A small helical protein offers an antibody an awkward mix of chemistry. Its aliphatic and aromatic side chains are interspersed with charged and polar ones, so a binder has to cover nonpolar surface without stripping water from groups that it cannot pair. The target here is a helix-turn-helix domain-containing protein from Actinomycetes, and the binder is an antibody Fv.

Target sequence: MTDTAITPRWHTPKEVATLLHYGMSKTKTLIATGRIRSIKDGKYRRILPEWVDEYVQRCAEEAYR

Starting Fv: VH: QVQLVQSGAEVKKPGASVKVSCKASGYTFTDGFMNWVRQATGQGLEWMGGMNPKSGKTGYAQKFQGRVTMTTNTAISTAYMELSSLRSEDTAVYYCVRMSYKVTPFPLLIRFDPWGQGTLVTVSS VL: QSVLTQPPSASGTPGQRVTISCSGSSSNSGNFFVSWYQQLPGTAPKLLIYSDSVRASGVPDRFSGSKSGTSASLAIGGLQSEDEADYYCAASPVPNLLELVFGGGTRLTVL

Structure prediction before any mutation:
């Protein structure tokens, strides 16, 4: 019997767009400007779920004055 | 288990203020956003505003700007909504409701639950 | 002002499937999350569906939600007399603004 180890799961920009109900253009801009934290892995951008959470939390704070 | 318990019904005269409390239990109070929704008799639901207990920041619906104040006392896991300059049109049941979210691969989960039991505020001459 | 439109009433007979619609204005981009609430007389609203189509815990699987663009619907299959209630849709704008906009409500009558 194997336990599935919990490993960090990187999101692609497309996956981030999907989960936020955003278009790809908006999502890529948010990543490029650093509004959504990411790292480069070669030519690819990788986003941790925690970094999407940071973005959503910040949006909630900005929506409240 | 997760529960929001509100203060009792109130009768007020026009021009007065009312402050409704909402005590939370069964979760970490600062992990959710507290929201207030009202419902006049025989009418629909109307969002009034929300508050992040962690930061103290608030957001009010435009209709209530200048008349509503939402606060918390995190030490006792309690949220408050105060509505001033009351009019007869403010007669309604006032609900608190928690908003929370979770980032998942599919989809972003956004929940408005639980709801408090409601507090009837009656404004009459 | 953003508006969510629901039919004011709906009806069905026991065992049938009923669908309640919820539509935003044509100027909305569809960038919002939909939730559905049941309100029995004299009680607080109860969450049925959140994040467009996710059923809340304890809600029977005969309740389902869907969303396409700015339109959403709640389907109730196997209609029962206890389903007679008011039903509200609500929109949560995508995460820049976490406010909540309610539809006008639909009164469901089970005949």
């Amino acid at each position: 019997m194997t336990d599935t180890a919990i490993t960090p799961r990187w999101h692609t920009p497309k996956e981030v767009a999907t989960l936020l109900h955003y278009g790809m253009s908006k999502t890529k801009t948010l990543i490029a400007t650093g509004r959504i934290r990411s790292i480069k892995d070669g030519k690819y951008r990788r986003i941790l779920p925690e970094w999407v959470d940071e973005y959503v939390q910040r949006c909630a704070e900005e929506a409240y004055r | 288990q997760v529960q929001l318990v509100q203060s009792g019904a109130e009768v007020k005269k026009p021009g007065a203020s009312v402050k409704v409390s909402c005590k939370a239990s069964g979760y970490t109070f600062t992990d959710g956003f507290m929201n207030w929704v009202r419902q006049a008799t025989g009418q629909g639901l109307e969002w009034m505003g929300g508050m992040n207990p962690k930061s103290g920041k608030t957001g009010y619906a435009q209709k209530f700007q200048g008349r509503v104040t939402m606060t918390t006392n995190t030490a006792i896991s309690t949220a408050y909504m105060e509505l001033s300059s009351l009019r007869s049109e403010d007669t309604a049941v006032y609900y608190c409701v928690r908003m929370s979210y979770k980032v998942t691969p599919f989809p972003l989960l956004i929940r408005f639950d639980p709801w408090g039991q409601g507090t009837l505020v009656t404004v009459s001459s | 002002q953003s508006v969510l439109t629901q039919p004011p009433s709906a009806s069905g007979t026991p065992g049938q499937r009923v669908t309640i619609s919820c539509s935003g204005s044509s100027s909305n981009s569809g960038n919002f999350f939909v939730s559905w609430y049941q309100q029995l007389p004299g009680t607080a609203p109860k969450l049925l569906i959140y994040s467009d189509s996710v059923r809340a815990s304890g809600v029977p699987d005969r309740f389902s939600g869907s969303k396409s663009g700015t339109s959403a619907s709640l389907a109730i299959g196997g209609l029962q007399s206890e389903d007679e209630a008011d039903y509200y849709c609500a929109a949560s704008p995508v995460p820049n603004l976490l406010e909540l906009v309610f539809g006008g409500g639909t009164r469901l009558t089970v005949l």

Every structure and binding outcome here is computed from a modeled interface, not measured. Residues are numbered sequentially along each chain, with no antibody numbering scheme. Each candidate is built on the parent sequence, meaning the best design so far, and compared with it. The starting Fv has no reliable placement on the target.

The first candidate is light L98N, in CDR-L3. Following this change, the Fv is predicted to bind about as tightly as the parent sequence. A nonpolar side chain becomes an amide of similar size, but neither version settles into a trustworthy pose, so there are no contacts to compare. Leucine stays.

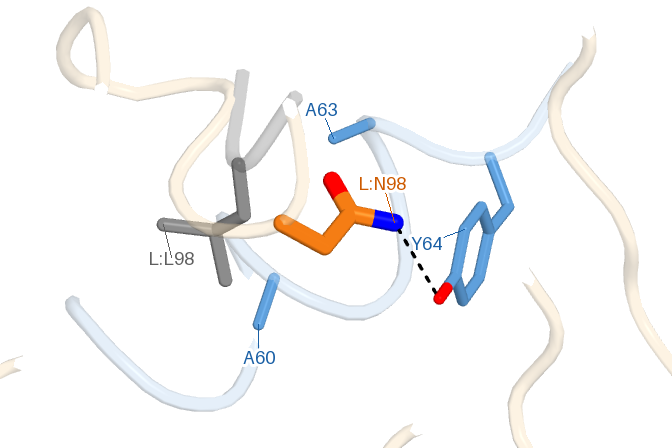
Light L98N near target A60, A63 and Y64, with the old side chain in gray, the new one in orange and target residues in blue. The close-ups each come from a single predicted structure, whose polar contacts are dashed; the text goes by what most predictions agree on, which may be fewer bonds.

If heavy Y101W were made in CDR-H3, predicted binding would be essentially untouched. Tryptophan keeps an aromatic face and enlarges it. With the placement uncertain before and after, this suggests only that a bigger ring is tolerated, and the change is not kept.

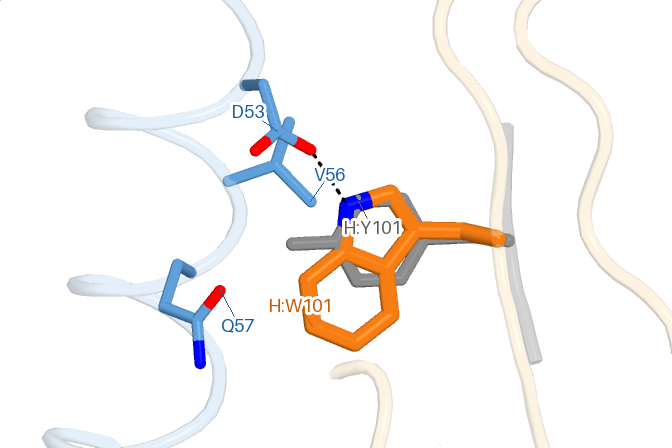
Heavy Y101W with target D53, V56 and Q57.

Were the Fv to take on light L97F, the expected result would be no real change in binding. One hydrophobic side chain replaces another in CDR-L3, and the complex remains poorly defined. The parent sequence stands.

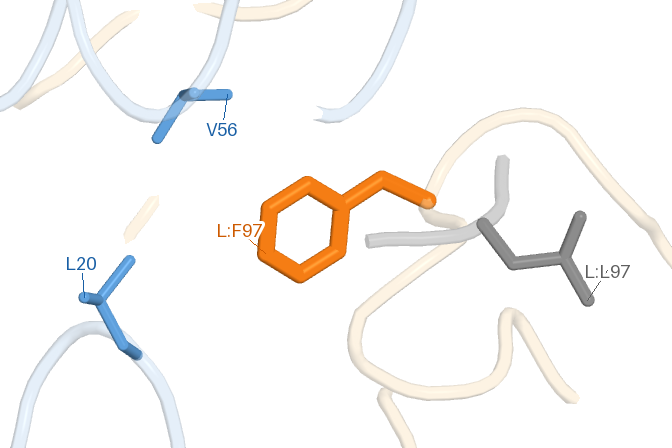
Light L97F with target L20 and V56, the old binder laid onto the new pose.

Relative to the parent sequence, light N96Y makes the modeled interaction neither clearly stronger nor clearly weaker. Tyrosine offers CDR-L3 much more surface to bury than asparagine does, yet no dependable binding mode emerges. Asparagine is retained.

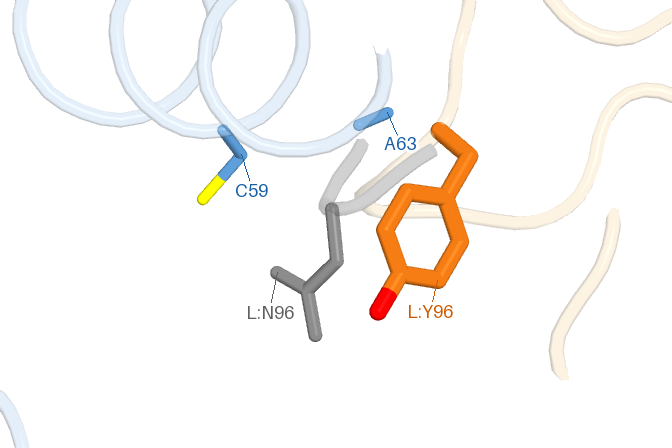
Light N96Y with target C59 and A63, the old binder superposed on the new pose.

Following heavy Y101G, the Fv is predicted to bind less tightly. Neither pose is firm enough for contacts to explain this. Glycine removes the ring and loosens the backbone, and since tryptophan is tolerated here, a reasonable inference is that the position benefits from a substantial side chain. Tyrosine stays.

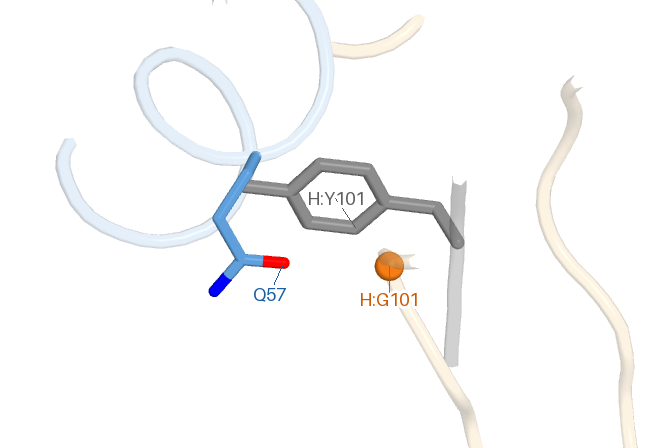
Heavy Y101G with target Q57, the old binder laid onto the new pose.

If heavy Y101G/L108R were made, modeled binding would be compromised. This candidate repeats the glycine and puts a positive charge in place of a CDR-H3 leucine, again without a reliable pose. Glycine is already unfavorable alone, so the arginine cannot be singled out for blame. Both changes are dropped.

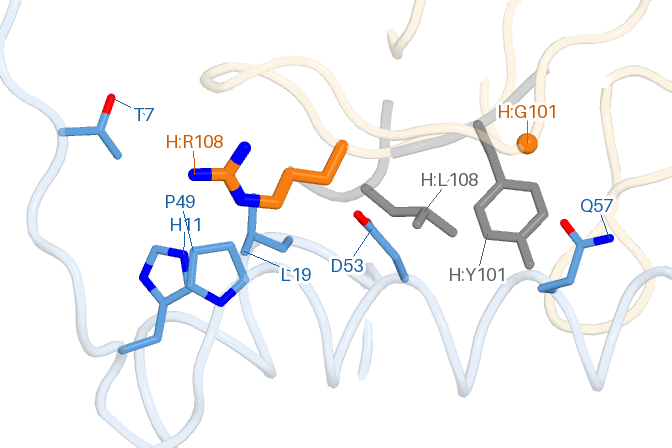
Heavy Y101G/L108R with target T7, H11, L19, P49, D53 and Q57, the old binder superposed on the new pose.

Were the Fv to take on heavy P107Q/light S92T, the result would be a predicted improvement in binding. The complex is now defined well enough to read. Heavy Q107 only grazes target L19, and light T92 makes no consistent contact, so direct interactions hardly explain the gain. Removing a proline may let CDR-H3 change shape, and a branched threonine may adjust CDR-L3, but the effects are not separated. Both enter the parent sequence.

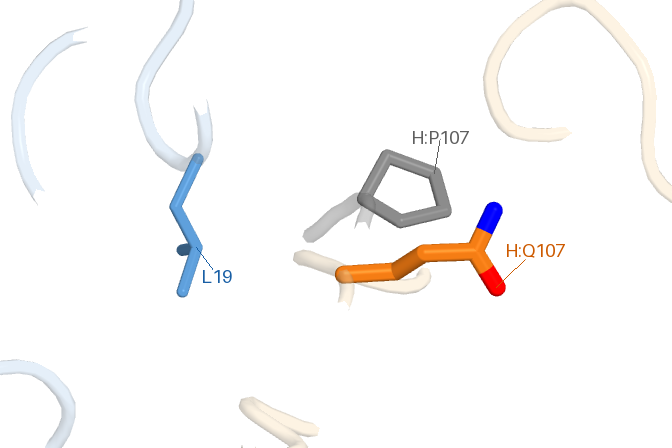
Heavy P107Q with target L19.

Relative to this new parent sequence, light N31L makes the computed interaction weaker. The CDR-L1 asparagine brushes target H21, Y22, G23 and K26, whereas leucine holds no lasting contact. A bulkier, purely nonpolar side chain probably suits this rather polar stretch poorly. The change is discarded.

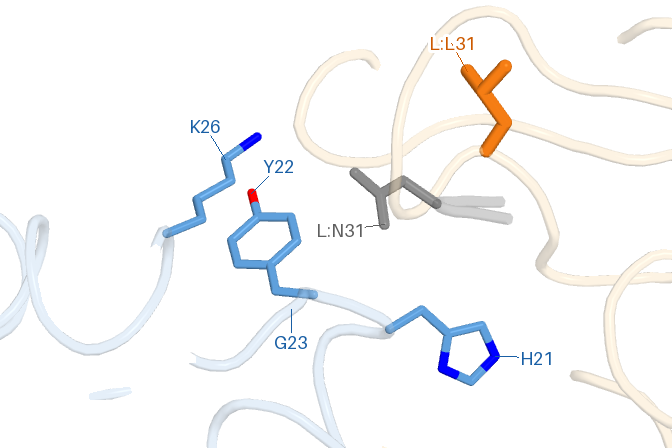
Light N31L with target H21, Y22, G23 and K26.

Following light N31G, the Fv is expected to bind about as tightly as the parent sequence. The glancing contacts of asparagine give way to a hydrogen bond between the glycine backbone and the backbone of target H21. Read alongside the leucine result, this suggests that close main-chain approach matters more here than the amide does. With no clear gain, asparagine stays.

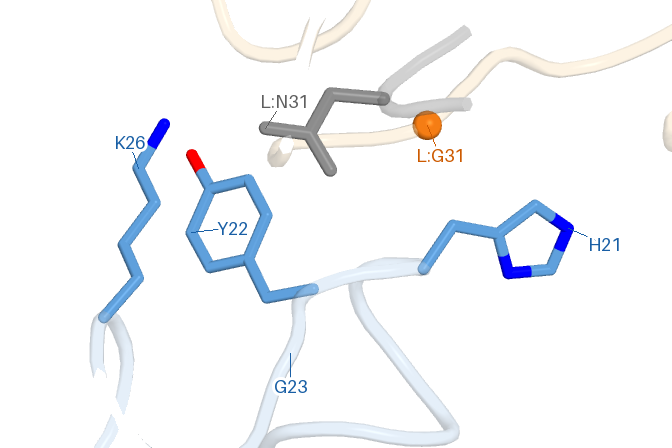
Light N31G with target H21, Y22, G23 and K26.

If heavy F33Y/Q107A were made, predicted binding would be little affected. In CDR-H1, heavy F33 rests against target A60 and Y64, and tyrosine keeps only the Y64 contact. Heavy A107 skims target L19 just as glutamine does, hinting that the glutamine side chain contributes little, although opposing effects of the two changes could cancel. Neither is carried forward.

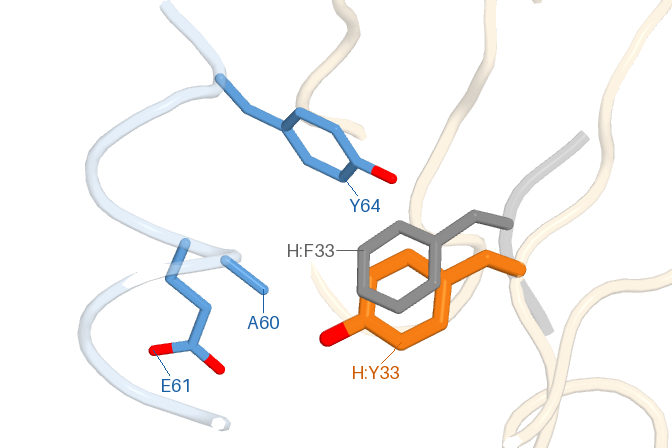
Heavy F33Y with target A60, E61 and Y64.

Were the Fv to take on heavy Y101I/light D52N, the modeled result would be a loss of binding strength. Heavy Y101 lies against target V56 and Q57, while the shorter isoleucine reaches only V56. In CDR-L2, light D52 hydrogen-bonds to target H21, and asparagine leaves only a faint contact, perhaps because a neutral amide is a weaker acceptor than a carboxylate. Either loss could be responsible, and the parent sequence keeps both original residues.

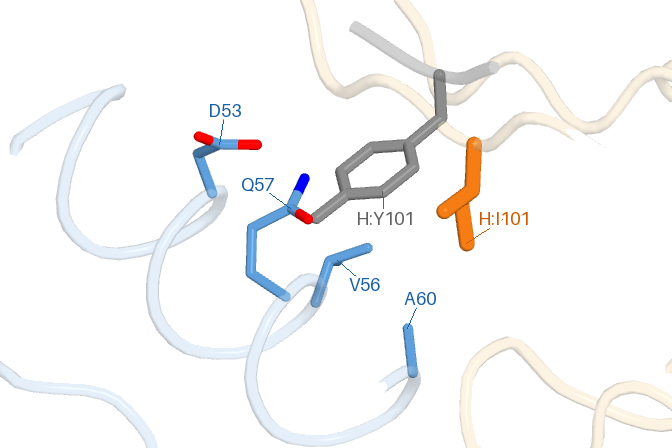
Heavy Y101I with target D53, V56, Q57 and A60.

Relative to the parent sequence, heavy P105F makes the predicted interaction stronger. Proline at this CDR-H3 position scarcely reaches target R9, H11 and L19. Phenylalanine settles against target R9, H11 and P49, whose flat or aliphatic surfaces are good partners for an aromatic ring. The gain plausibly comes from this fuller packing, though freeing the backbone from proline may also help. The change is kept.

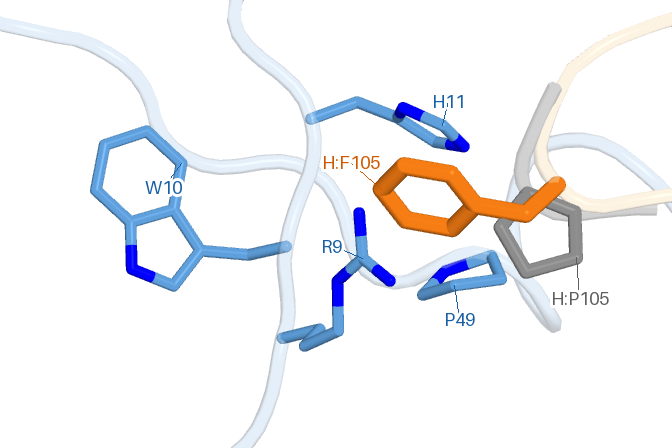
Heavy P105F with target R9, W10, H11 and P49.

Following light G30D, the Fv is predicted to bind more tightly. Glycine in CDR-L1 only brushes target H21, whereas aspartate forms a salt bridge with target K26. Light L97 also gains packing against target A60, so the benefit may combine charge pairing with a shift in how the light chain sits. Aspartate joins the parent sequence.

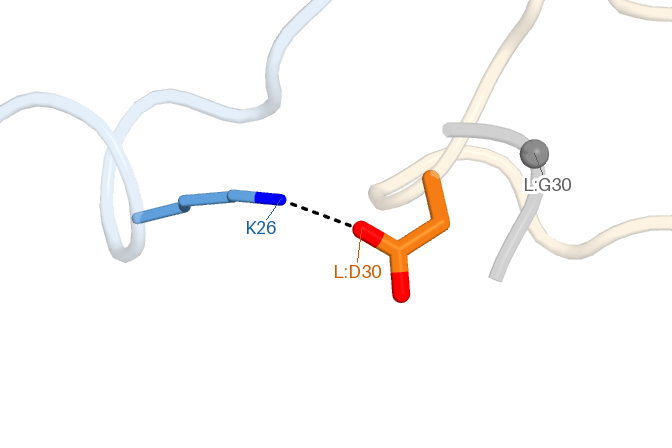
Light G30D with target K26.

If heavy F33Y were made alone, computed binding would be compromised. Phenylalanine sits against target A60 in the current parent sequence, and tyrosine hardly reaches it. The salt bridge from light D30 to target K26 disappears too, as does the packing of light L97 on target A60. Accommodating the hydroxyl seems to disturb the fit across both chains in this background, and the candidate is set aside.

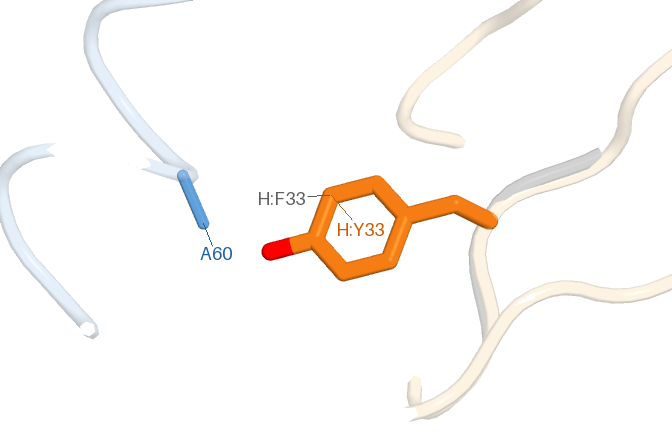
Heavy F33Y with target A60.

Were the Fv to take on heavy F106Y, the expected result would be weaker binding. This CDR-H3 phenylalanine grazes target L19, and tyrosine adds only a marginal contact with target R9. Elsewhere, light N96 comes to rest on target A63, but light D30 loses its salt bridge to target K26. That trade may account for the decline, since the hydroxyl finds no evident partner to compensate. Phenylalanine stays.

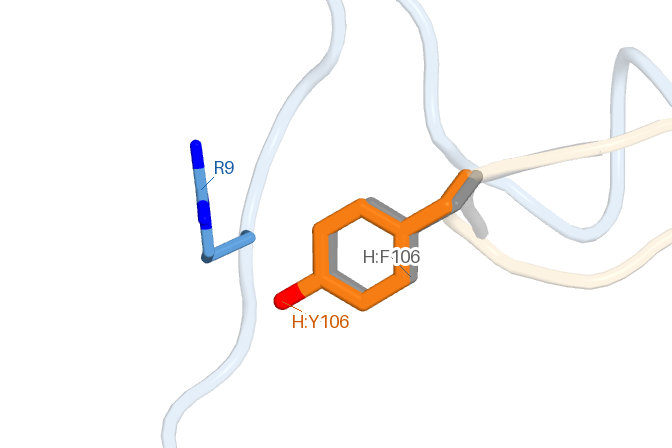
Heavy F106Y with target R9.

Relative to the parent sequence, heavy F33Y/light P93T/light L98N makes the modeled interaction stronger. The ring at heavy 33 moves from target A60 to Y64. Light N98 keeps leucine's contact with target Y64, packs against target A63 and hydrogen-bonds to the A63 backbone, something a leucine side chain cannot do. Light 93 has no persistent contact as either proline or threonine, though nearby light P95 now meets target Y22, possibly through a reshaping of CDR-L3. The new hydrogen bond is an attractive explanation, but no single change can claim the gain. On their own, light L98N is neutral in the starting Fv and heavy F33Y is unfavorable in this parent sequence, which suggests that context matters. All three are kept.

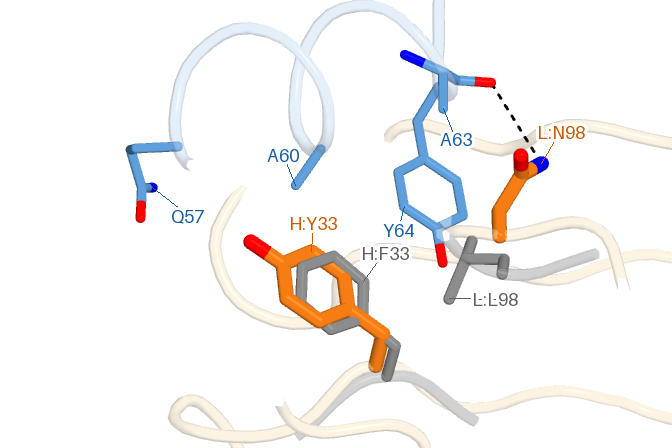
Light L98N and heavy F33Y with target Q57, A60, A63 and Y64.

That candidate is the best design overall, carrying heavy F33Y/P105F/P107Q and light G30D/S92T/P93T/L98N. It is predicted to bind far better than the starting Fv, and its interface is modeled with confidence.

Final Fv: VH: QVQLVQSGAEVKKPGASVKVSCKASGYTFTDGYMNWVRQATGQGLEWMGGMNPKSGKTGYAQKFQGRVTMTTNTAISTAYMELSSLRSEDTAVYYCVRMSYKVTFFQLLIRFDPWGQGTLVTVSS VL: QSVLTQPPSASGTPGQRVTISCSGSSSNSDNFFVSWYQQLPGTAPKLLIYSDSVRASGVPDRFSGSKSGTSASLAIGGLQSEDEADYYCAATTVPNLNELVFGGGTRLTVL

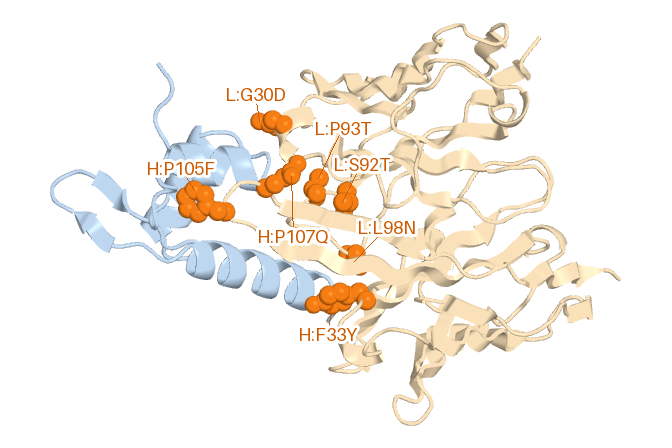
The whole final complex, with the target in pale blue, the binder in pale orange and side chains that differ from the start as orange spheres.

Against this target, the predictions favor a CDR-H3 that supplies aromatic and aliphatic packing. Heavy Y101 covers target V56 and A60 and hydrogen-bonds to Q57, and a large ring appears to suit that position. Heavy V103 meets target V52, D53 and V56, with heavy L108 also on V56. An aromatic at heavy 105 extends the footprint to target T7, P8, H11 and P49 in the final model. At the target's C-terminal end, heavy Y33, N52 and K57 gather around target Y64, heavy T58 pairs its backbone with that of target R65, and an amide at light 98 bonds to the backbone of target A63.

On the light chain, the favored design combines nonpolar CDR-L3 contacts with polar recognition of target H21. Light V94 lies on target L20, Y22 and C59, light P95 on target Y22, and light L97 on target A60. Target H21 is met by the ring of light F33, the carboxylate of light D52 and the backbone of light 31, where asparagine or glycine serves. Aspartate at light 30 is also favored, although its salt bridge to target K26 comes and goes and is not among the final model's contacts. Heavy 52, 57, 58 and 103 and light 33, 94 and 95 are never varied, so their roles rest on the modeled structure alone.

The predictions argue against removing the ring at heavy 101, placing leucine at light 31, adding a hydroxyl at heavy 106, or introducing tyrosine at heavy 33 without the accompanying CDR-L3 changes. Neutralizing light D52 is suspect too, though it is only examined alongside another change.